User: The target is ribosome hibernation promoting factor: MNLTISGHHLEVTPALREYVLTKLDRVTRHFDQVVDVSVLLTVEKLKEKERRQKAEVNLHVKGKDIFCETSHEDLYAAIDELMDKLDRQVVKHKDRLQDHHHQSPKRLNGDLGEPLS

The starting design is a 73-residue minibinder: DEEEEIRERIRRFRQELPDLMRLFLSNMRDAYDDYRRSGDRREFIREIRRYMRTFMRLFREAVEEFMRFMRSR

Folding the sequences together gives this model.
């Protein structure tokens, strides 16, 4: 798995890089279809502070890309939310891969009120 | 200006430690969550040790980078 972490208008420090690596590893370690991962962290010049820190991920699997993005006033919170979104997409993609043997998806959605605290 | 560059490097170093602590605490939280699901106490301790080694390595690298900058003066 090749990982690229880039910054636009911010410096990707060793601590920030390790934060991304560690969180991403937890999302992808049980999904071995990953070829490449690209993470882009951006500081945008917006008047709304809560949208100034942007985090994007593009997960390249064989024959498909999974893309997620978030904005937040705090970069680490943006990364946390990004990884949550990516995890949900990875789970959904894995379910589709299994679905060619199973055609009865249960009520997988609908209970969206479970906090992960 | 050399003094401005030194001030910027000190500012970066002062910011690096809080960021490293955030990383360590986040990793500890994740390790504890894993332990709650598995009950595997030995793996929990092993993960904490691994995260502590990562913290120490990154902090040492930050200190060495700053010292290298100061020695090049």
């Amino acid at each position: 798995m090749n990982l690229t972490i880039s910054g636009h208008h911010l410096e990707v420090t060793p601590a920030l890089r390790e934060y991304v690596l560690t969180k991403l590893d937890r999302v992808t370690r049980h999904f071995d279809q990953v070829v490449d991962v690209s993470v882009l962290l951006t500081v945008e010049k917006l008047k709304e502070k809560e949208r100034r820190q942007k985090a994007e991920v593009n997960l390249h699997v064989k024959g498909k890309d999974i893309f997620c993005e978030t904005s937040h006033e705090d970069l680490y919170a943006a990364i946390d939310e990004l990884m949550d979104k990516l995890d949900r997409q990875v789970v959904k993609h894995k379910d589709r891969l299994q679905d060619h043997h199973h055609q009865s998806p249960k009520r997988l959605n609908g209970d969206l009120g479970e906090p992960l605290s | 200006d050399e003094e401005e560059e030194i001030r910027e490097r000190i500012r970066r170093f002062r910011q690096e430690l809080p960021d490293l602590m955030r990383l360590f605490l986040s990793n500890m939280r994740d390790a504890y969550d894993d332990y709650r699901r598995s009950g595997d106490r030995r793996e929990f301790i092993r993960e904490i040790r691994r995260y502590m080694r990562t913290f120490m390595r990154l902090f040492r690298e930050a200190v060495e980078e700053f010292m290298r900058f100061m020695r090049s003066r």

What is the site like?

Model: It is mostly helical, taking in target residues from Pro14 to Arg26, along with Tyr76 and the loop residues Glu11 and Thr13. The starting binder has no reliable placement on the target. All structures and outcomes here are predicted, not measured, and real binding may differ.

User: What does D34S + R57Y do in the first round?

Model: The modelled interface deteriorates. Binder helix 1 loses an acid and helix 2 trades a positive charge for an aromatic ring, but neither design docks clearly enough to show why that matters. The start remains the reference, meaning the best design so far.

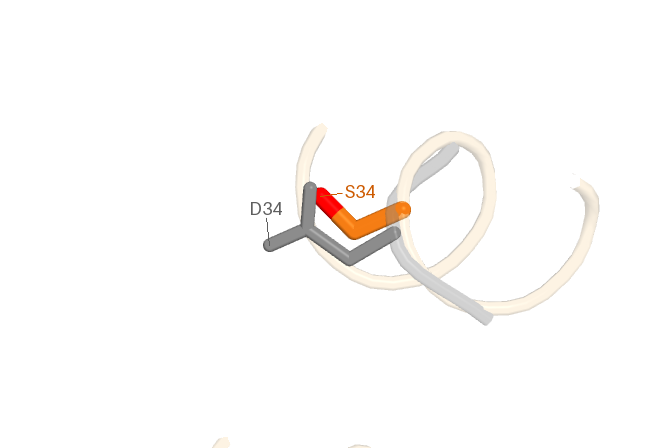
D34S is shown with the old binder laid onto the new pose, old side chain gray and new orange; target residues, otherwise blue, are too distant to draw. In every panel, a dashed line is a polar contact in that particular model; the text follows the consensus of the predictions, so the two can differ.

User: And R22S?

Model: Again the modelled interface deteriorates. A small polar serine replaces a long, charged arginine on helix 1, with no dependable contacts to interpret before or after.

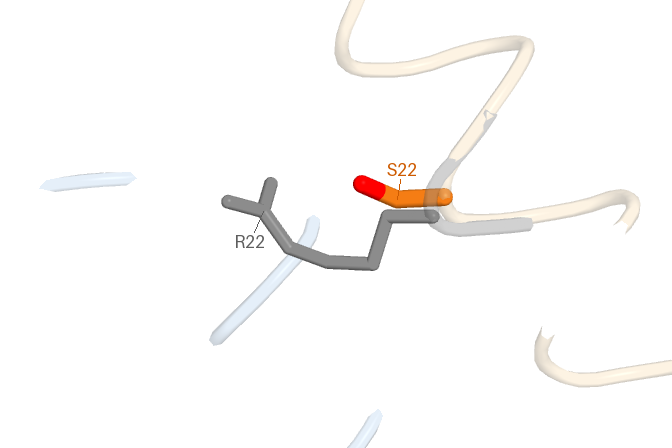
R22S appears with the old binder laid onto the new pose and no target residue nearby.

User: What about E16V + R68E?

Model: The modelled interface is essentially unchanged, so the reference stays. Removing an acid from helix 1 and reversing a charge on helix 2 leaves the placement unresolved.

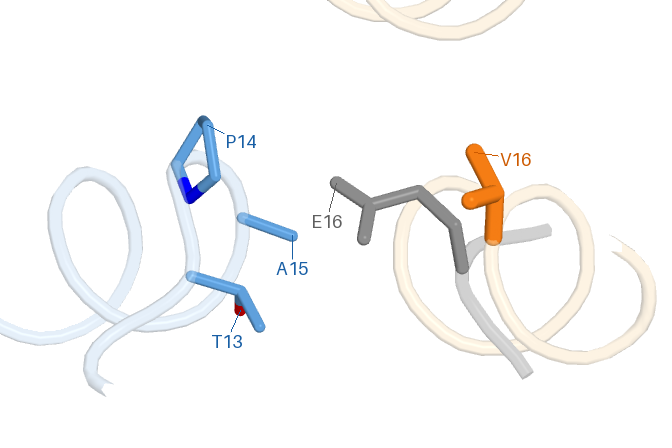
E16V is shown beside target Thr13, Pro14 and Ala15.

User: How does N27R + E47K + R49G + R68E fare?

Model: The modelled interface deteriorates. These swaps rearrange charge and put a glycine, generally a poor helix former, into helix 2, but without a settled pose the cause is unknown.

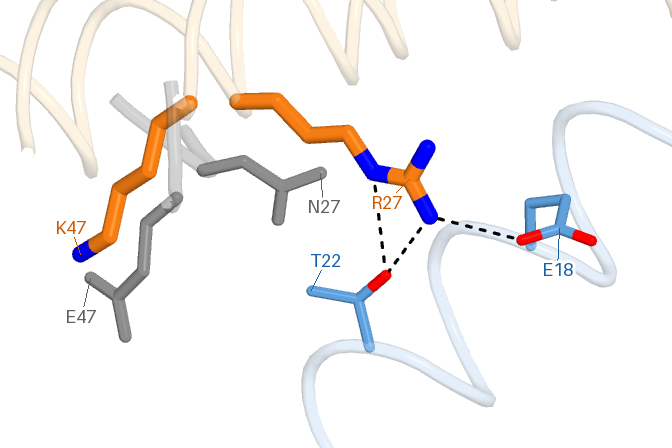
N27R and E47K are drawn with target Glu18 and Thr22.

User: What happens with Q15L + R22A + M67R + R68D?

Model: The modelled interface improves greatly, and this becomes the reference. The binder now has a definite position: its Ala22 rests against target Tyr19 and Tyr76, and its Leu15 grazes target Glu11 and Thr13. Binder Arg67 and Asp68 make no lasting contact. Alanine's methyl group may fit against the rings better than arginine, though smallness alone seems insufficient, since serine did not help. No single swap can be credited, and all four carry forward.

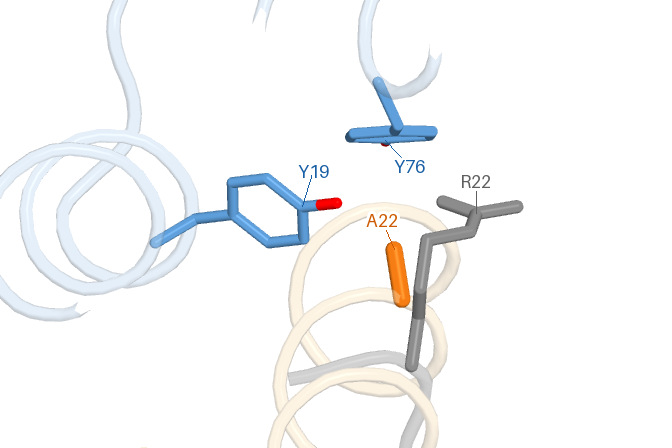
R22A is shown with target Tyr19 and Tyr76.

User: What does Y32R do on that background?

Model: It improves the modelled interface and joins the reference. Neither tyrosine nor arginine at this helix 1 position consistently touches the target, so contacts do not explain the gain.

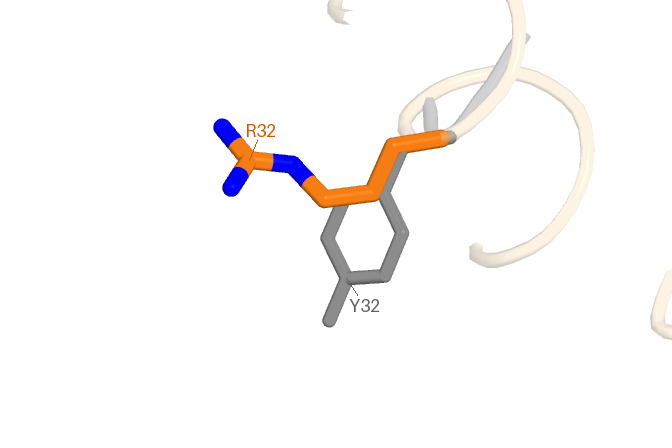
Y32R is shown with no target residue close enough to draw.

User: And A22S + R29G + D30A + R57D?

Model: The modelled interface deteriorates sharply, and the placement becomes uncertain. In the reference, binder Asp30 forms salt bridges with target Lys23 and Arg26, while binder Arg29 pairs with target Asp80 despite lying near the like-charged Lys23. The swaps remove both binder charges, make position 22 polar and reverse the charge of Arg57, which skims target Glu18. Losing the salt bridges is one plausible cause among several.

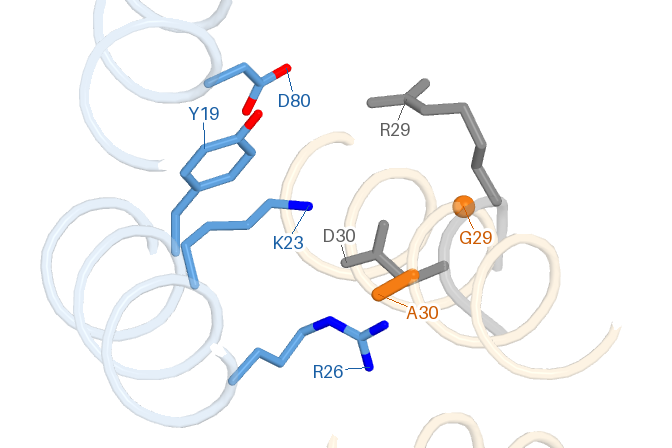
D30A and R29G are overlaid on the earlier pose with target Tyr19, Lys23, Arg26 and Asp80.

User: What comes of L15K + A22M + D30E + Y51Q?

Model: A large deterioration of the modelled interface, with no clear docking left. Binder Glu30 keeps the charge facing target Lys23 and Arg26 but is longer, and Met22 may crowd the tyrosines that alanine fits against. Binder Leu15 and Tyr51 have only glancing contacts to lose. The effects cannot be separated.

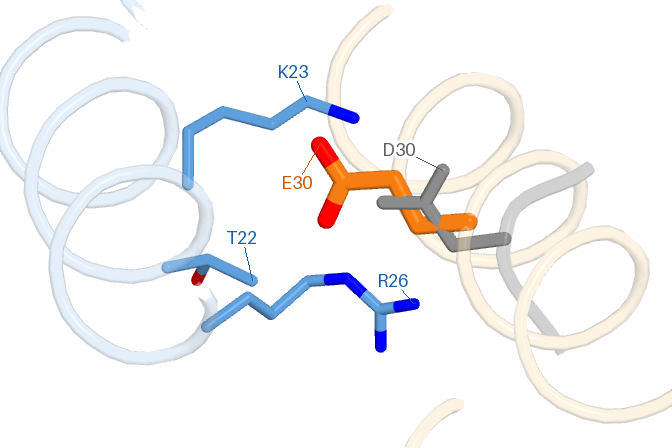
D30E is overlaid on the earlier pose beside target Thr22, Lys23 and Arg26.

User: What about D19R alone?

Model: The modelled interface deteriorates severely. Binder Asp19 hydrogen-bonds to target Thr13 and Tyr76 and nestles against Ala15 and Leu16, whereas the arginine variant has no trustworthy pose. This spot probably suits a short hydrogen-bond acceptor, and arginine is a long, positive donor.

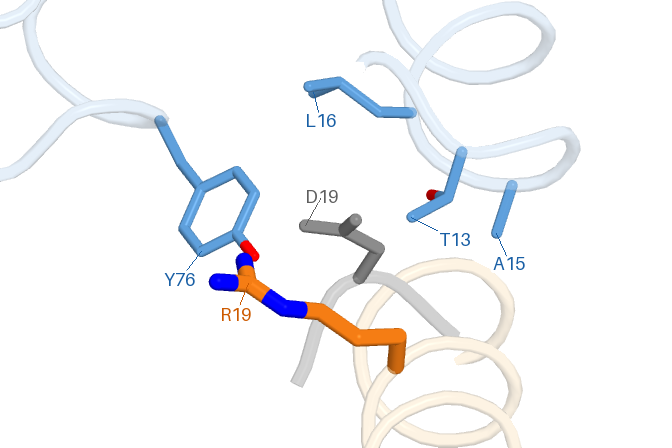
D19R is laid onto the earlier pose among target Thr13, Ala15, Leu16 and Tyr76.

User: How does a round with N27L + D30L go?

Model: The modelled interface deteriorates markedly, although the binder stays docked. Its Leu27 lies against target Tyr19 and Thr22, where asparagine only brushes Thr22. Its Leu30 touches target Lys23 and Arg26 but cannot form aspartate's salt bridges. Elsewhere, helix 1 gains some packing while binder Glu16 loses its hold on target Thr13, Pro14 and Ala15. Added nonpolar contact apparently fails to repay the lost polar interactions.

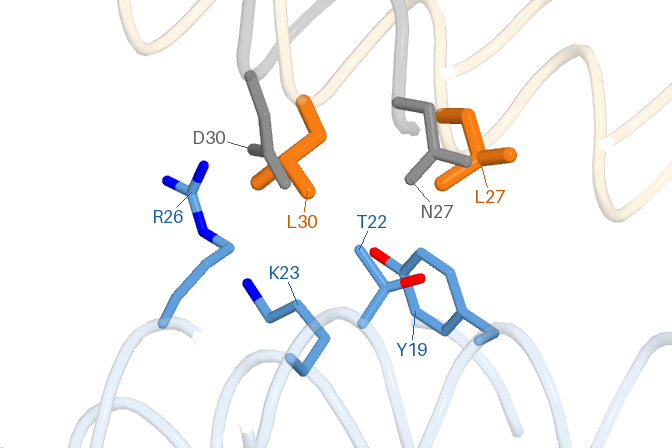
D30L and N27L are shown with target Tyr19, Thr22, Lys23 and Arg26.

User: And E16V by itself?

Model: This time the modelled interface deteriorates greatly, leaving the pose in doubt. Binder Glu16 lies across target Thr13, Pro14 and Ala15 and hydrogen-bonds to the Ala15 backbone, which valine's side chain cannot do. The neutral result in round three may simply reflect a binder with no settled interface to lose.

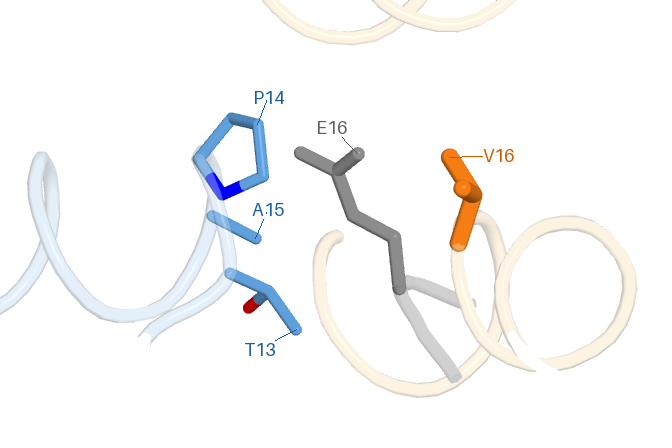
E16V appears next to target Thr13, Pro14 and Ala15.

User: What does L23H + Y51T give?

Model: The modelled interface deteriorates steeply, and no firm placement survives. Binder Leu23 sits against target Glu18 and Tyr19, while binder Tyr51 only skims target Thr22 and Arg26. A polar histidine at the closer contact is the likelier culprit, but this round does not isolate it.

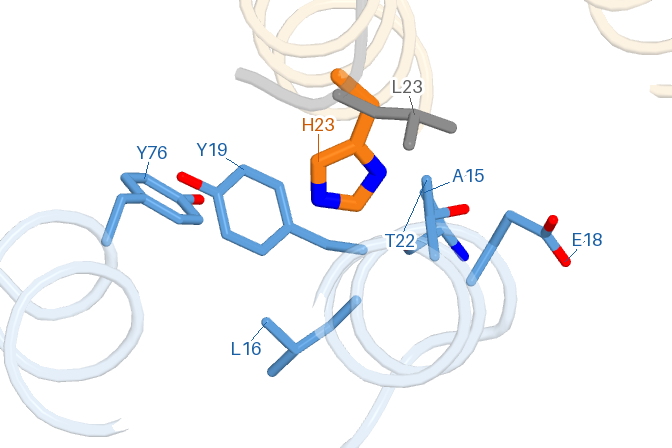
L23H is overlaid on the earlier pose with target residues including Glu18, Tyr19 and Thr22.

User: What about L15V + R57L?

Model: Here the modelled interface deteriorates heavily. Binder Val15 keeps leucine's faint contact with target Thr13 but not with Glu11, and binder Leu57 loses arginine's light touch on target Glu18. Such small changes do not explain so large a drop.

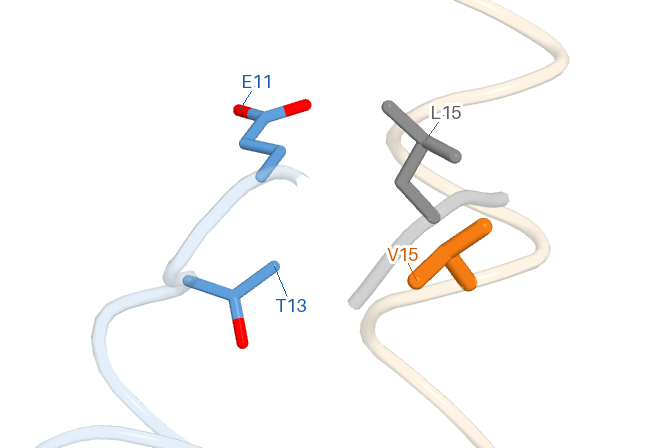
L15V is drawn with target Glu11 and Thr13.

User: And L15Q + E16Y?

Model: The modelled interface deteriorates by a wide margin. Binder Gln15 loses touch with the target loop. Binder Tyr16 still meets target Thr13 and Ala15, but without glutamate's backbone hydrogen bond or Pro14 contact. Binder Asp19 also loses its packing on target Ala15 and Leu16 and a backbone hydrogen bond with Tyr76. Those losses seem to outweigh a new salt bridge from binder Arg57 to target Glu18.

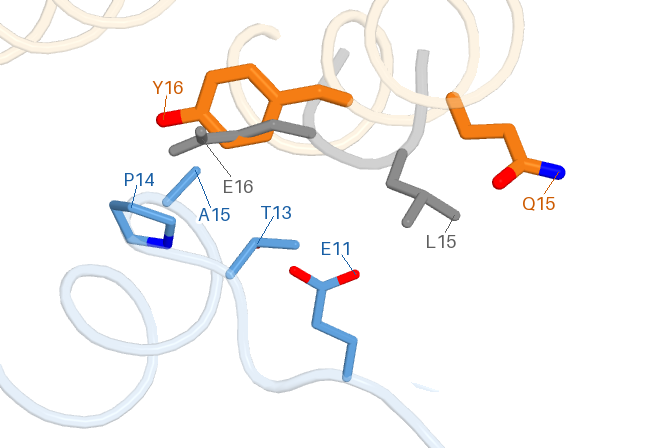
E16Y and L15Q are shown with target Glu11, Thr13, Pro14 and Ala15.

User: How does D30W turn out?

Model: The modelled interface deteriorates drastically, and the docking becomes unreliable. A bulky, neutral ring replaces the acid that pairs with target Lys23 and Arg26. As a lone swap, it shows that binder position 30 matters in the model, probably through charge, size or both.

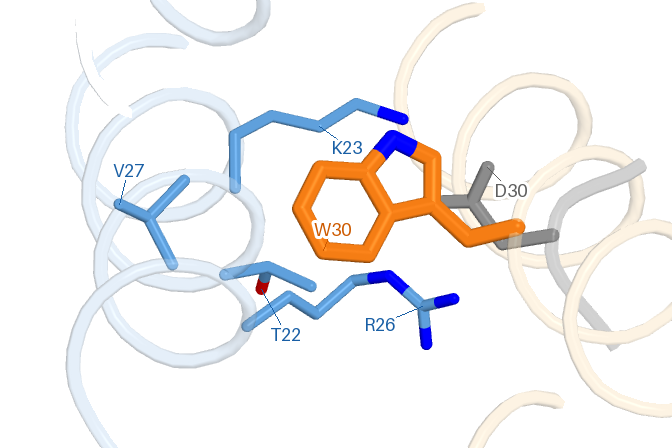
D30W is laid onto the earlier pose near target Thr22, Lys23, Arg26 and Val27.

User: What happens with E16Q + D19A?

Model: The modelled interface deteriorates sharply, with no convincing pose. Binder Gln16 keeps roughly glutamate's shape without its charge, and Ala19 lacks the carboxylate that bonds to target Thr13 and Tyr76. Either loss could be responsible.

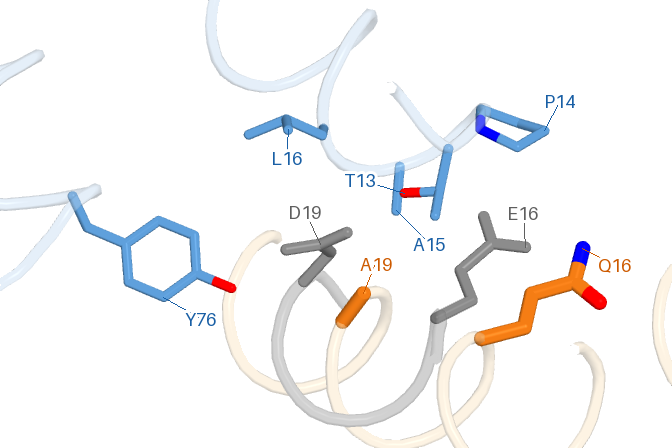
D19A and E16Q are overlaid on the earlier pose with target Thr13 through Leu16 and Tyr76.

User: And R9Q + P18R?

Model: The modelled interface improves, and both swaps enter the reference. Binder Arg18 hydrogen-bonds to target Tyr76, where proline offers only a backbone bond. Binder Leu15 now packs against target Thr13, and Glu16 trades packing on Thr13 for a hydrogen bond. Meanwhile, binder Asp19 loses its backbone bond with Tyr76, and Ala22 its contact with target Tyr19. Binder position 9 has no stable contact either way, so replacing the helix-distorting proline is the likelier cause, though it is not tested alone.

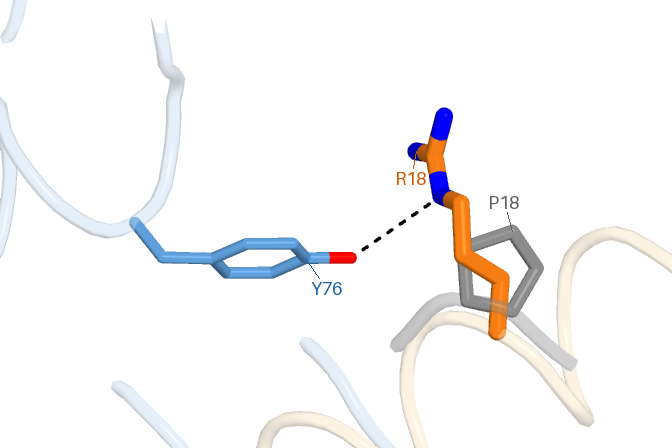
P18R is shown beside target Tyr76.

User: What does L23V do?

Model: The modelled interface deteriorates greatly, and the binder's position is no longer clear. Valine is also hydrophobic, but shorter and less suited to helices, so it may not reproduce leucine's fit against target Glu18 and Tyr19. Shape appears to count as well as hydrophobicity.

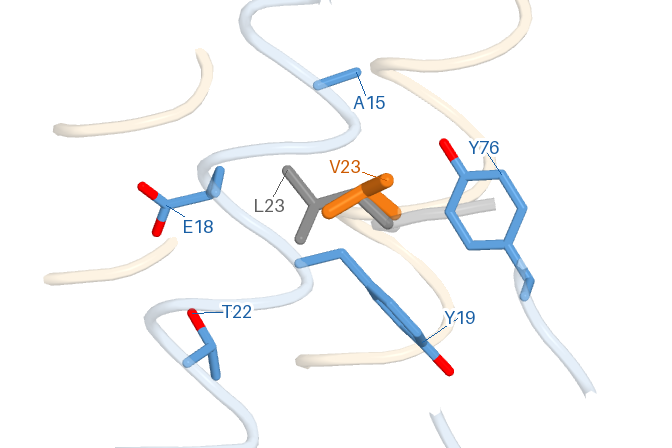
L23V is drawn with target Ala15, Glu18, Tyr19, Thr22 and Tyr76.

User: What about E16D + D19L + F66L + R71A?

Model: The modelled interface deteriorates severely, and the pose shifts. Binder Asp16 keeps the hydrogen bond to target Thr13 but misses the Ala15 backbone. Binder Leu19 rests on target Leu16, Tyr19 and Tyr76 without aspartate's hydrogen bonds, while positions 66 and 71 stay out of steady contact. Binder Arg18 gains a salt bridge to target Asp74, but binder Ser26 lets go of target Tyr19 and Lys23, and binder Arg11 nears the like-charged target Arg51. The lost hydrogen bonds may be what keeps helix 1 aligned.

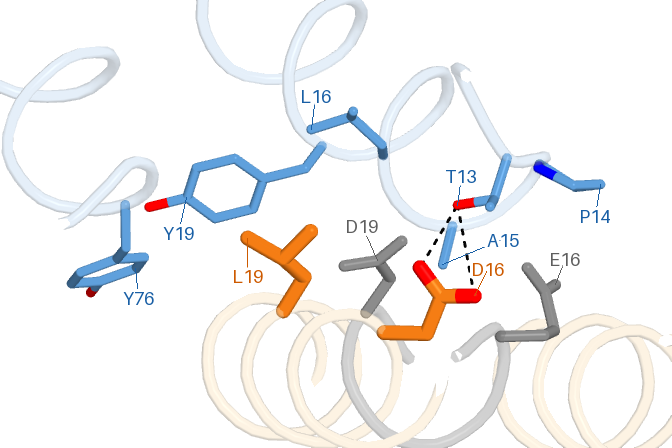
D19L and E16D are shown with target Thr13 through Leu16, Tyr19 and Tyr76.

User: Which design is best overall?

Model: The one carrying R9Q + Q15L + P18R + R22A + Y32R + M67R + R68D, whose modelled interface is confident and greatly improved over the start.

Its sequence is: DEEEEIREQIRRFRLELRDLMALFLSNMRDARDDYRRSGDRREFIREIRRYMRTFMRLFREAVEEFRDFMRSR

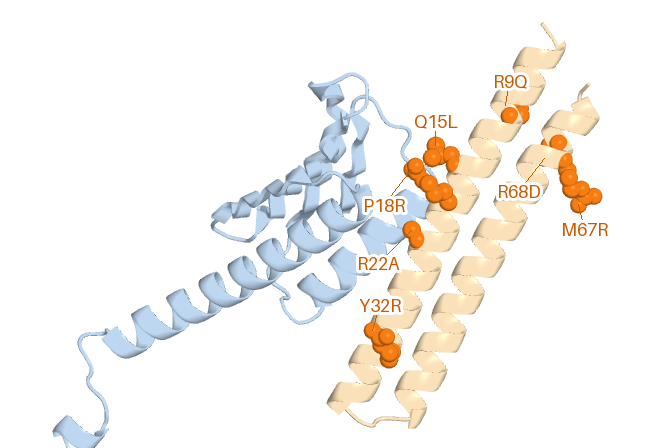
The whole complex is shown with the target pale blue, the binder pale orange and side chains that differ from the start as orange spheres.

User: So what does this target want from a binder?

Model: The predictions favor a helix with acidic anchors flanking a compact nonpolar middle. At one end, binder Glu16 hydrogen-bonds to target Thr13 and the Ala15 backbone, and binder Asp19 to target Thr13 and Tyr76. At the other, binder Asp30 pairs with target Lys23 and Arg26, and binder Asp34 also pairs with Arg26. In between, the favored binder residues are a small Ala22 against target Tyr76 and Leu23 against target Glu18 and Tyr19, although position 22 never changes alone in a docked design.

Around that core, binder Leu15 covers the target loop, Arg18 bonds to target Tyr76, and Ser26 bonds to target Lys23. Helix 2 adds Thr54 and Leu58 against target Glu18.

The predictions argue against replacing the acids at binder positions 16, 19 and 30 with hydrophobic residues, reversing the charge at 19, shortening Leu23 and, less certainly, enlarging Ala22. They favor preserving the hydrogen bonds and salt bridges over adding nonpolar contact at their expense.